Sequence variants of a helical minibinder against ZapA

The starting design is a 79-residue minibinder whose two helices lie against cell division protein ZapA from the Bacteroidota/Chlorobiota group. All structures and outcomes described here are computed, not measured.

Target sequence: MSSALPVSVRVRILDRDYPLRVAPGDEDYTVHLAARVDERLRRLRQQLPSQPDMTHAVLVALELAEELYAARAETDRLRARLEIEAASLSEQIEAVLGGGDGSAGSEPEAPEE

Starting binder sequence: SSEKEAKAKARIEKLKELIEKAKAGLEEEQAMYKFLEVANQIVGGKSEAIKEILEYYKEQIEAFEELIEIFEAQIAALQ

This is the structural model for those sequences.
């Protein structure tokens, strides 16, 4: 939810300039991202000099897609673990508190998923 | 009771640890969302696949925010 006017930042990837509109304060982050992509492309240009830059770009895109899927898998695993911890702690907290103001005879309701 | 108070303090410390993990996850998802917004500009922004990926990260941000709220509420219940 950027409410500020976007600013222009220009990045260079291989031999092309890309004028980008980004939120104020994201200029350095954007330049950093472009530099990392450029580094990968130039490495492939050195390793596969007979291939066009389009081939290098496709290969970098495949590398980044693999990294994206790995990152999504890690995120899903972390989130699922935290959700299990939240449910487990809720049960433990209710047991410690004895179900509020009542006596220890109150069983916590355990409506599961 | 002293035992009950010690258990509550241990739970609170565990919850603080979980909040820090959730905040780290939230930060990573927000960085990924910003990256995808930049990539979307480069490719012209009309792909259903890109929209689905952006929506995925938006949902992950919301999920981590909810977990933080849950853990904070659990701390409040123990205090």
């Amino acid at each position: 939810m950027s409410s500020a006017l976007p600013v222009s930042v220009r990045v260079r990837i291989l031999d092309r300039d890309y004028p980008l509109r980004v939120a104020p304060g994201d200029e350095d982050y954007t330049v950093h991202l472009a530099a990392r992509v450029d580094e990968r492309l130039r490495r492939l240009r050195q390793q596969l000099p007979s291939q066009p830059d389009m081939t290098h770009a496709v290969l970098v895109a495949l590398e980044l897609a693999e990294e994206l899927y790995a990152a999504r898998a890690e995120t899903d695993r972390l989130r699922a673990r935290l959700e299990i911890e939240a449910a487990s702690l809720s049960e433990q907290i209710e047991a410690v508190l004895g179900g509020g103001d009542g006596s220890a005879g109150s069983e916590p309701e355990a409506p599961e998923e | 009771s002293s035992e009950k108070e010690a258990k509550a303090k241990a739970r609170i410390e565990k919850l603080k640890e979980l909040i820090e993990k959730a905040k780290a996850g939230l930060e990573e998802e927000q960085a990924m969302y910003k990256f995808l917004e930049v990539a979307n500009q480069i490719v012209g922004g009309k792909s259903e696949a890109i929209k689905e990926i952006l929506e995925y990260y938006k949902e992950q941000i919301e999920a981590f925010e909810e977990l933080i709220e849950i853990f904070e509420a659990q701390i409040a219940a123990l205090q």

The binder's second helix follows a long target helix from Leu68 to Ile93, with binder Phe64, Leu67 and Phe71 gathered around target Leu82. The first helix begins beside target Gln92, Leu89 and Glu85. Its far end reaches a separate patch, formed by target Asp26, Tyr29, Leu33 and the strand around Leu20. Each round alters the incumbent, the best design so far, and is compared with it. Changes always refer to binder residues.

Round 1. Arg11Leu/Leu36Phe replaces two first-helix residues: an arginine that touches and hydrogen-bonds to target Gln92, and a leucine with no stable target contact. The variant ranks far better and becomes the incumbent. Leu11 lies against target Gln92 and Ile93, while Phe36 only grazes target Leu68. Elsewhere, binder Lys14 gains a salt bridge to target Glu85 and binder Gln74 a hydrogen bond to target Ser90, though some second-helix contacts are lost. Nonpolar cover for target Ile93 may help, but neither change is tested alone.

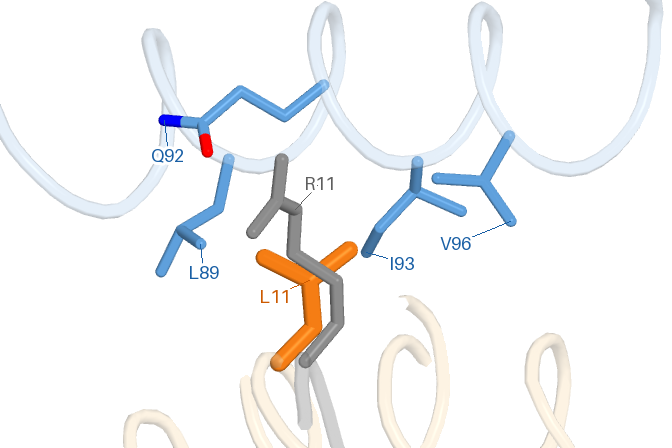
Arg11Leu beside target Leu89, Gln92, Ile93 and Val96, with the old side chain gray, the new one orange and target residues blue. Throughout, dashed lines are the polar contacts of just the one model drawn; the discussion ignores those that don't recur across predictions.

Round 2. Gln41Thr shortens a residue late in the first helix that rests on target Leu20 and hydrogen-bonds to the backbone of target Arg21. The change is predicted to improve binding greatly and is carried forward. Thr41 meets target Pro6 and Val22, binder Val38 settles against target Asp26 and Tyr29, and the backbone of binder Phe35 bonds to target Tyr29. The smaller side chain probably lets this end of the helix seat more closely.

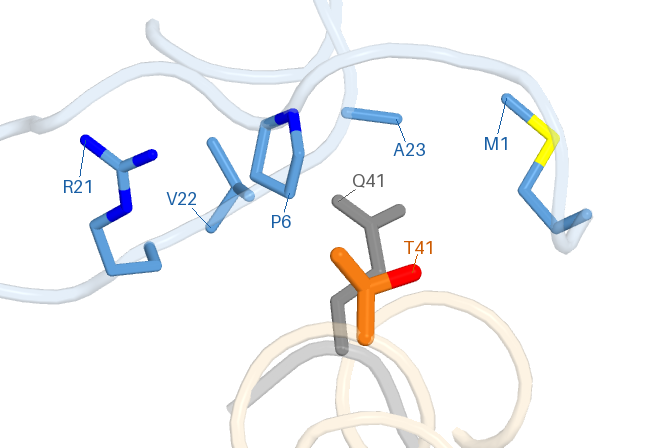
Gln41Thr near target Pro6, Arg21, Val22 and Ala23, with the old binder laid onto the new pose.

Round 3. Tyr56Val/Gln74Ile alters the second helix, where Tyr56 lies on target Arg72 and hydrogen-bonds to target Asp76. Gln74 touches target Ile93 and bonds to target Ser90 and the Ala86 backbone. The predicted effect is negative, and the incumbent stays. Val56 hardly reaches target Arg72, and Ile74 keeps only the contact with target Ile93. The lost hydrogen bonds are a likely cause, although the cost cannot be divided between the sites.

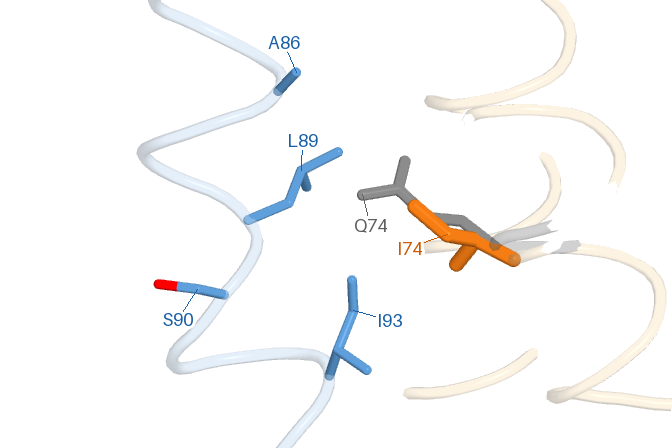
Gln74Ile with target Ala86, Leu89, Ser90 and Ile93.

Round 4. Lys7Ala/Gly25Gln exchanges a first-helix lysine resting on target Val96 and a glycine just within reach of target Leu78. The variant ranks about the same and is not kept. Ala7 largely withdraws from target Val96, while Gln25 contacts target Leu78 and hydrogen-bonds to target Thr75. The gain and loss may cancel, or both may be unimportant.

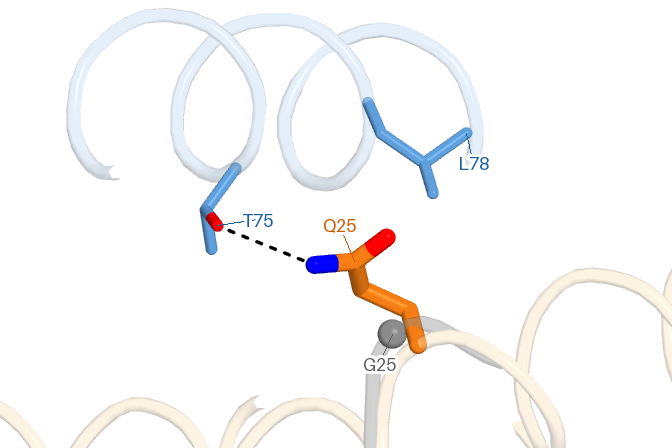
Gly25Gln with target Thr75 and Leu78.

Round 5. Glu29Ser/Ile53Trp replaces a first-helix glutamate hydrogen-bonded to target Thr75 and a second-helix isoleucine that has no lasting target contact in the incumbent. The pair ranks better, and both changes enter the incumbent. Ser29 only brushes target Thr75, but Trp53 spreads across target Leu68, Tyr69 and Arg72, and binder Tyr56 regains a hydrogen bond to the target Arg72 backbone. The broad indole ring plausibly fills space that isoleucine cannot, though the serine may also contribute.

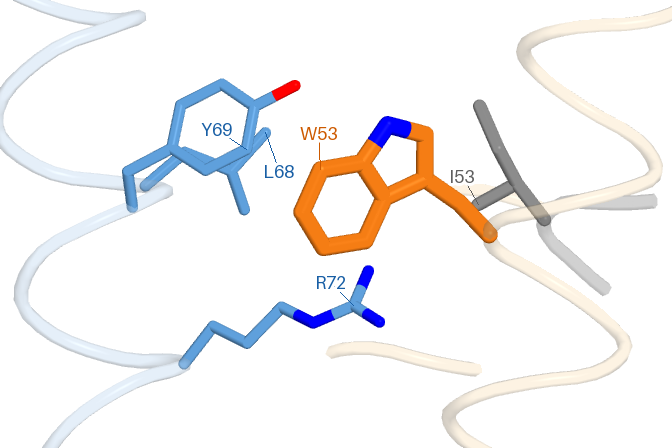
Ile53Trp with target Leu68, Tyr69 and Arg72.

Round 6. Leu18Arg/Lys21Glu changes a first-helix leucine lying against target Leu82 and Glu85, and a lysine next to the similarly charged target Arg81. The predicted effect is neutral, so the incumbent stands. Glu21 forms a salt bridge with target Arg81, but Arg18 brings a new positive charge near that residue, and binder Lys14 loses its bridge to target Glu85. The charge interactions seem to be rearranged without net benefit.

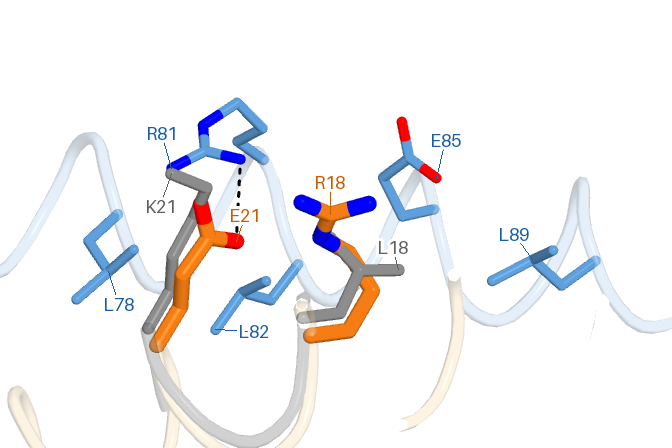
Leu18Arg/Lys21Glu with target Leu78, Arg81, Leu82, Glu85 and Leu89.

Round 7. Ala22Arg/Phe36Lys acts on a first-helix alanine in marginal contact with target Leu82 and a phenylalanine that now sits against target Leu68. The pair is predicted to impair binding severely and is discarded. The binder cannot be placed reliably on the target, so there are no new contacts to interpret. Long, charged side chains may be poorly accommodated beside these leucines, and either change could be responsible.

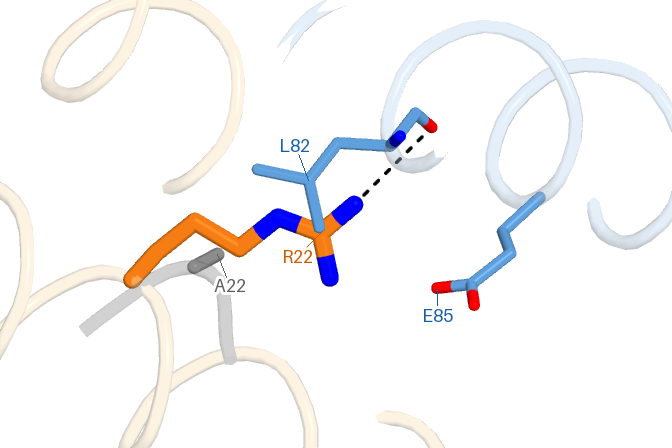
Ala22Arg with target Leu82 and Glu85.

Round 8. Phe35Leu/Glu65Lys replaces a first-helix phenylalanine whose ring meets target Leu33 and whose backbone bonds to target Tyr29, along with a second-helix glutamate that has no regular target partner. The ranking is essentially unchanged, and neither is adopted. Leu35 touches both target residues only lightly, and Lys65 stays out of contact. The aromatic ring appears dispensable here.

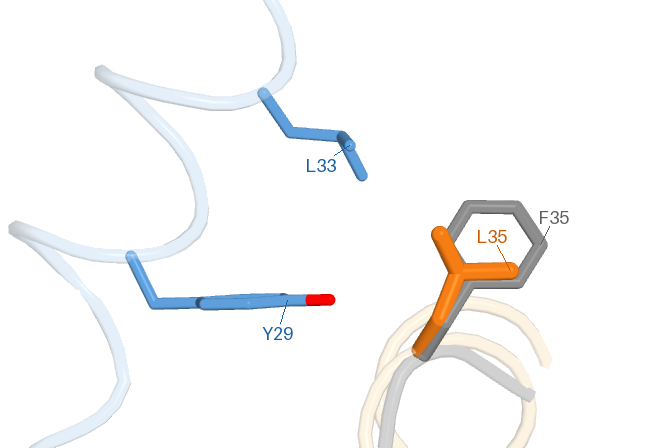
Phe35Leu with target Tyr29 and Leu33.

Round 9. Glu28Arg/Phe35Leu combines the same substitution beside target Tyr29 and Leu33 with a charge reversal at a first-helix residue that skims target Ala71 and Thr75. Predicted binding stays about level, and the incumbent is retained. Arg28 makes only a glancing contact with target Leu78, and Leu35 keeps the backbone bond to target Tyr29. That bond needs no particular side-chain group, which may help explain the tolerance for leucine.

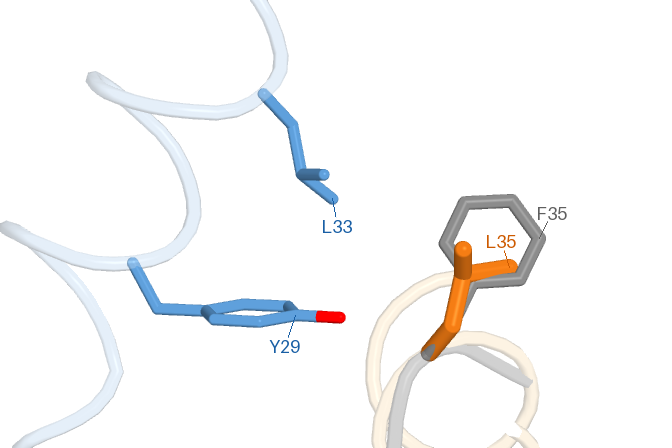
Phe35Leu beside target Tyr29 and Leu33.

Round 10. Ala31Glu/Phe36Pro changes a first-helix alanine at the edge of target Tyr29 and the phenylalanine on target Leu68. This variant ranks worse and is dropped. Neither new residue holds a target contact, and binder Lys34 loses its salt bridge to target Asp26. Proline removes the ring and may distort the helix, while Glu31 could distract the nearby lysine; the pairing leaves both explanations open.

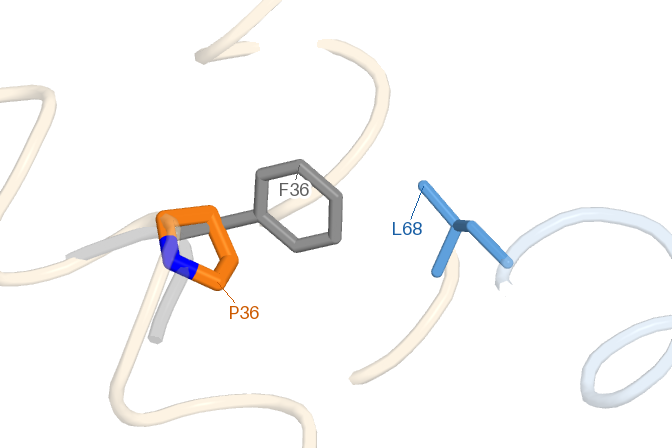
Phe36Pro with target Leu68.

Round 11. Lys14Tyr substitutes the first-helix lysine that forms a salt bridge with target Glu85. The result ranks alongside the incumbent and does not replace it. Tyr14 hydrogen-bonds to the same glutamate and lays its ring against it and target Leu89. The added packing may roughly repay the lost charge pair.

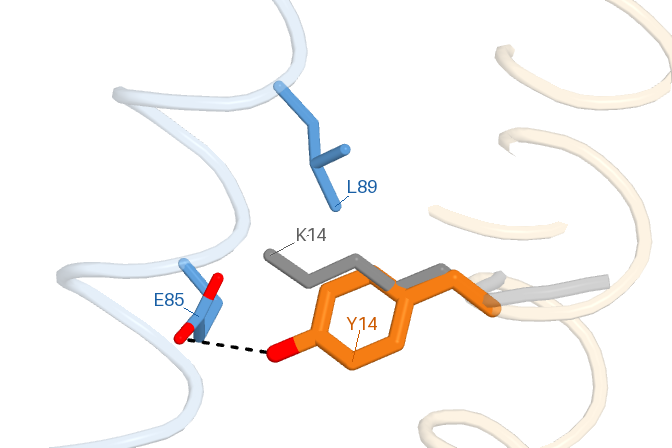
Lys14Tyr with target Glu85 and Leu89.

Round 12. Glu59Pro places proline in the second helix, at a residue that only just reaches target Arg79. There is no appreciable predicted effect, and the change is not retained. Pro59 has no persistent target contact, and binder Lys21 ceases to rest on target Arg81. Proline usually strains a helix, and the contacts do not explain why it is tolerated here.

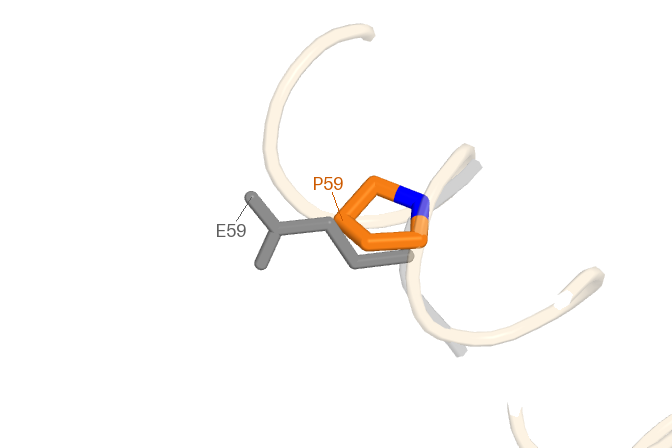
Glu59Pro, with no target residue close enough to be drawn.

Round 13. Phe35Pro/Phe64Gly replaces the first-helix ring on target Leu33 and a second-helix ring nestled among target Thr75, Leu78, Arg79 and Leu82. The changes are predicted to impair binding, and the incumbent remains. Pro35 loses the backbone bond to target Tyr29, Gly64 makes no stable contact, and binder Phe71 comes away from target Leu82. Emptying the space around position 64 is a plausible cause, but both new residues can also destabilize helices, and their effects are not separated.

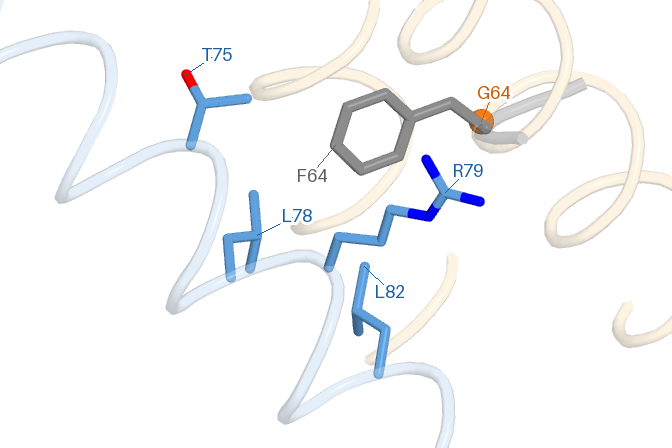
Phe64Gly with target Thr75, Leu78, Arg79 and Leu82.

Round 14. Ala63Gly removes a second-helix methyl group that touches target Arg79. The variant ranks about equally and is set aside. Gly63 scarcely meets the arginine, which instead gains a hydrogen bond with the backbone of binder Glu59. Either the methyl contact is minor or the new bond compensates for it.

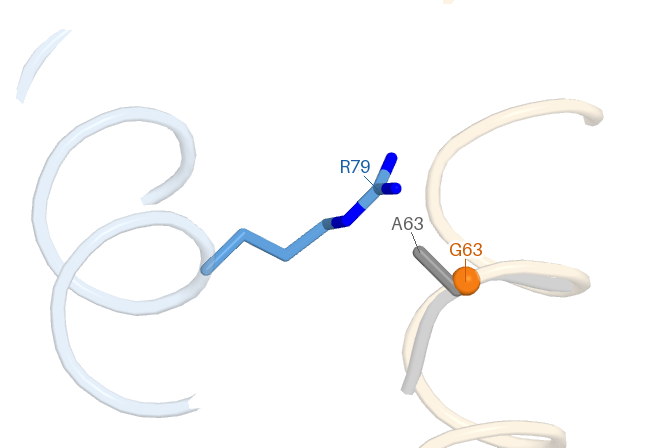
Ala63Gly with target Arg79.

Round 15. Phe71Tyr adds a hydroxyl to the second-helix ring lying on target Leu82 and Ala86. Predicted binding is much the same, and phenylalanine stays. Tyr71 preserves both contacts and hydrogen-bonds to the target Leu82 backbone. The bond may do no more than offset the cost of taking the hydroxyl out of water.

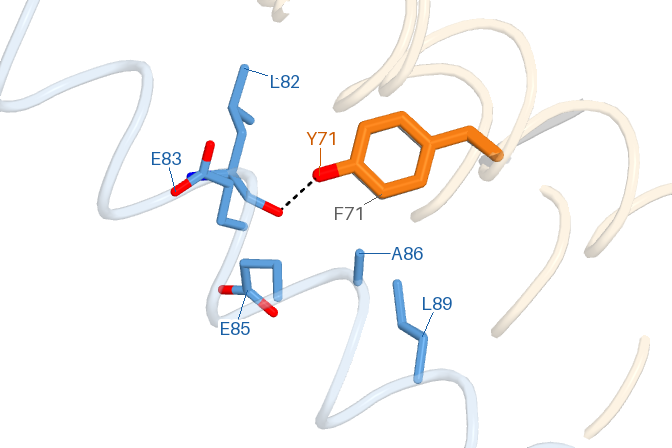
Phe71Tyr with target Leu82, Glu83, Glu85, Ala86 and Leu89.

Round 16. Leu67Thr puts a smaller, more polar residue where the second helix meets target Leu82 and Glu83. The predicted effect is neutral, leaving the incumbent in place. Thr67 keeps only target Leu82, binder Phe71 loses contact with that leucine, and binder Gln74 loses its bond to the target Ala86 backbone. These losses appear to matter little, suggesting some latitude in local packing.

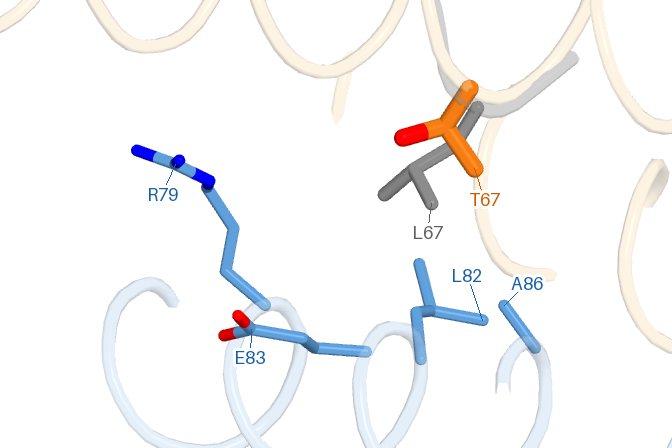
Leu67Thr with target Arg79, Leu82, Glu83 and Ala86.

Round 17. Phe71Tyr/Leu78Ile alters the ring on target Leu82 and Ala86 together with a leucine near the binder's C terminus that contacts target Ile93 and Leu97. The pair ranks level with the incumbent and is not taken up. Tyr71 again bonds to the target Leu82 backbone, while Ile78 retains only target Ile93. Since the tyrosine alone is neutral, reaching target Leu97 probably adds little.

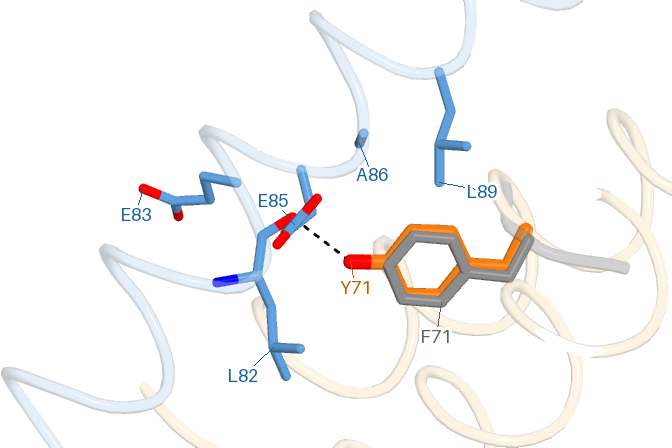
Phe71Tyr beside target Leu82, Ala86 and their neighbors.

Round 18. Ala63Tyr/Leu67Val enlarges the second-helix residue on target Arg79 and shortens the one on target Leu82 and Glu83. The ranking hardly moves, and the incumbent is kept. Tyr63 contacts target Arg79 and hydrogen-bonds to target Glu83, whereas Val67 disengages from the target. The tyrosine may compensate, although round 16 suggests that shortening residue 67 costs little anyway.

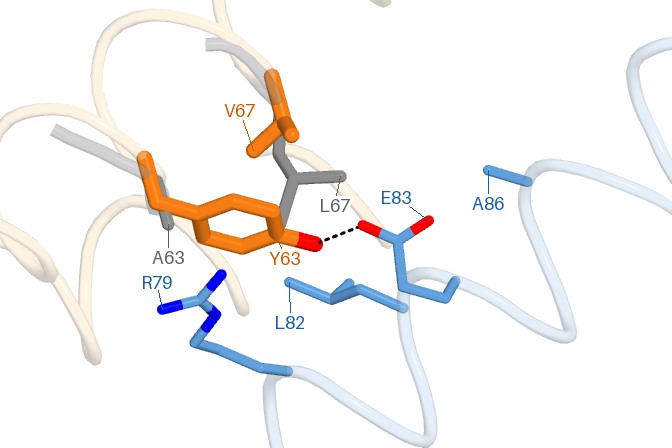
Ala63Tyr/Leu67Val with target Arg79, Leu82, Glu83 and Ala86.

The best design is the incumbent from round 5, carrying Arg11Leu/Glu29Ser/Leu36Phe/Gln41Thr/Ile53Trp. It ranks far better than the start, and its interface is predicted with confidence.

Final binder sequence: SSEKEAKAKALIEKLKELIEKAKAGLEESQAMYKFFEVANTIVGGKSEAIKEWLEYYKEQIEAFEELIEIFEAQIAALQ

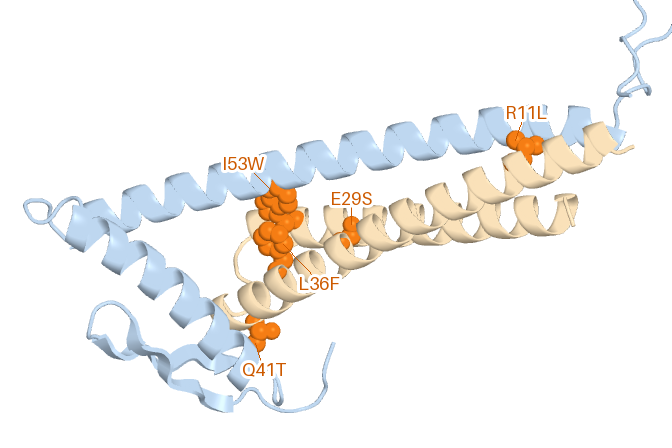
The whole final complex, with the target pale blue, the binder pale orange and side chains that differ from the start as orange spheres.

The predictions favor a binder that covers the long ZapA helix with nonpolar side chains: leucine at binder position 11 beside target Ile93, aromatic rings at 36 and 53 around target Leu68, and phenylalanine at 64 against target Leu78 and Leu82. They also favor hydrogen-bonding residues at binder positions 56 and 74, facing target Asp76 and Ser90. All of these preferences come from paired changes. The clearest single preference is for compact threonine over glutamine at binder position 41, beside the target strand.

Binder positions 14, 35, 63, 67 and 71 accept alternatives, and an extra hydrogen bond or salt bridge does not reliably improve predicted binding. The combinations to avoid are those that strip the polar groups from binder positions 56 and 74, put positive charges at 22 and 36, pair glutamate at 31 with proline at 36, or trade the rings at 35 and 64 for proline and glycine.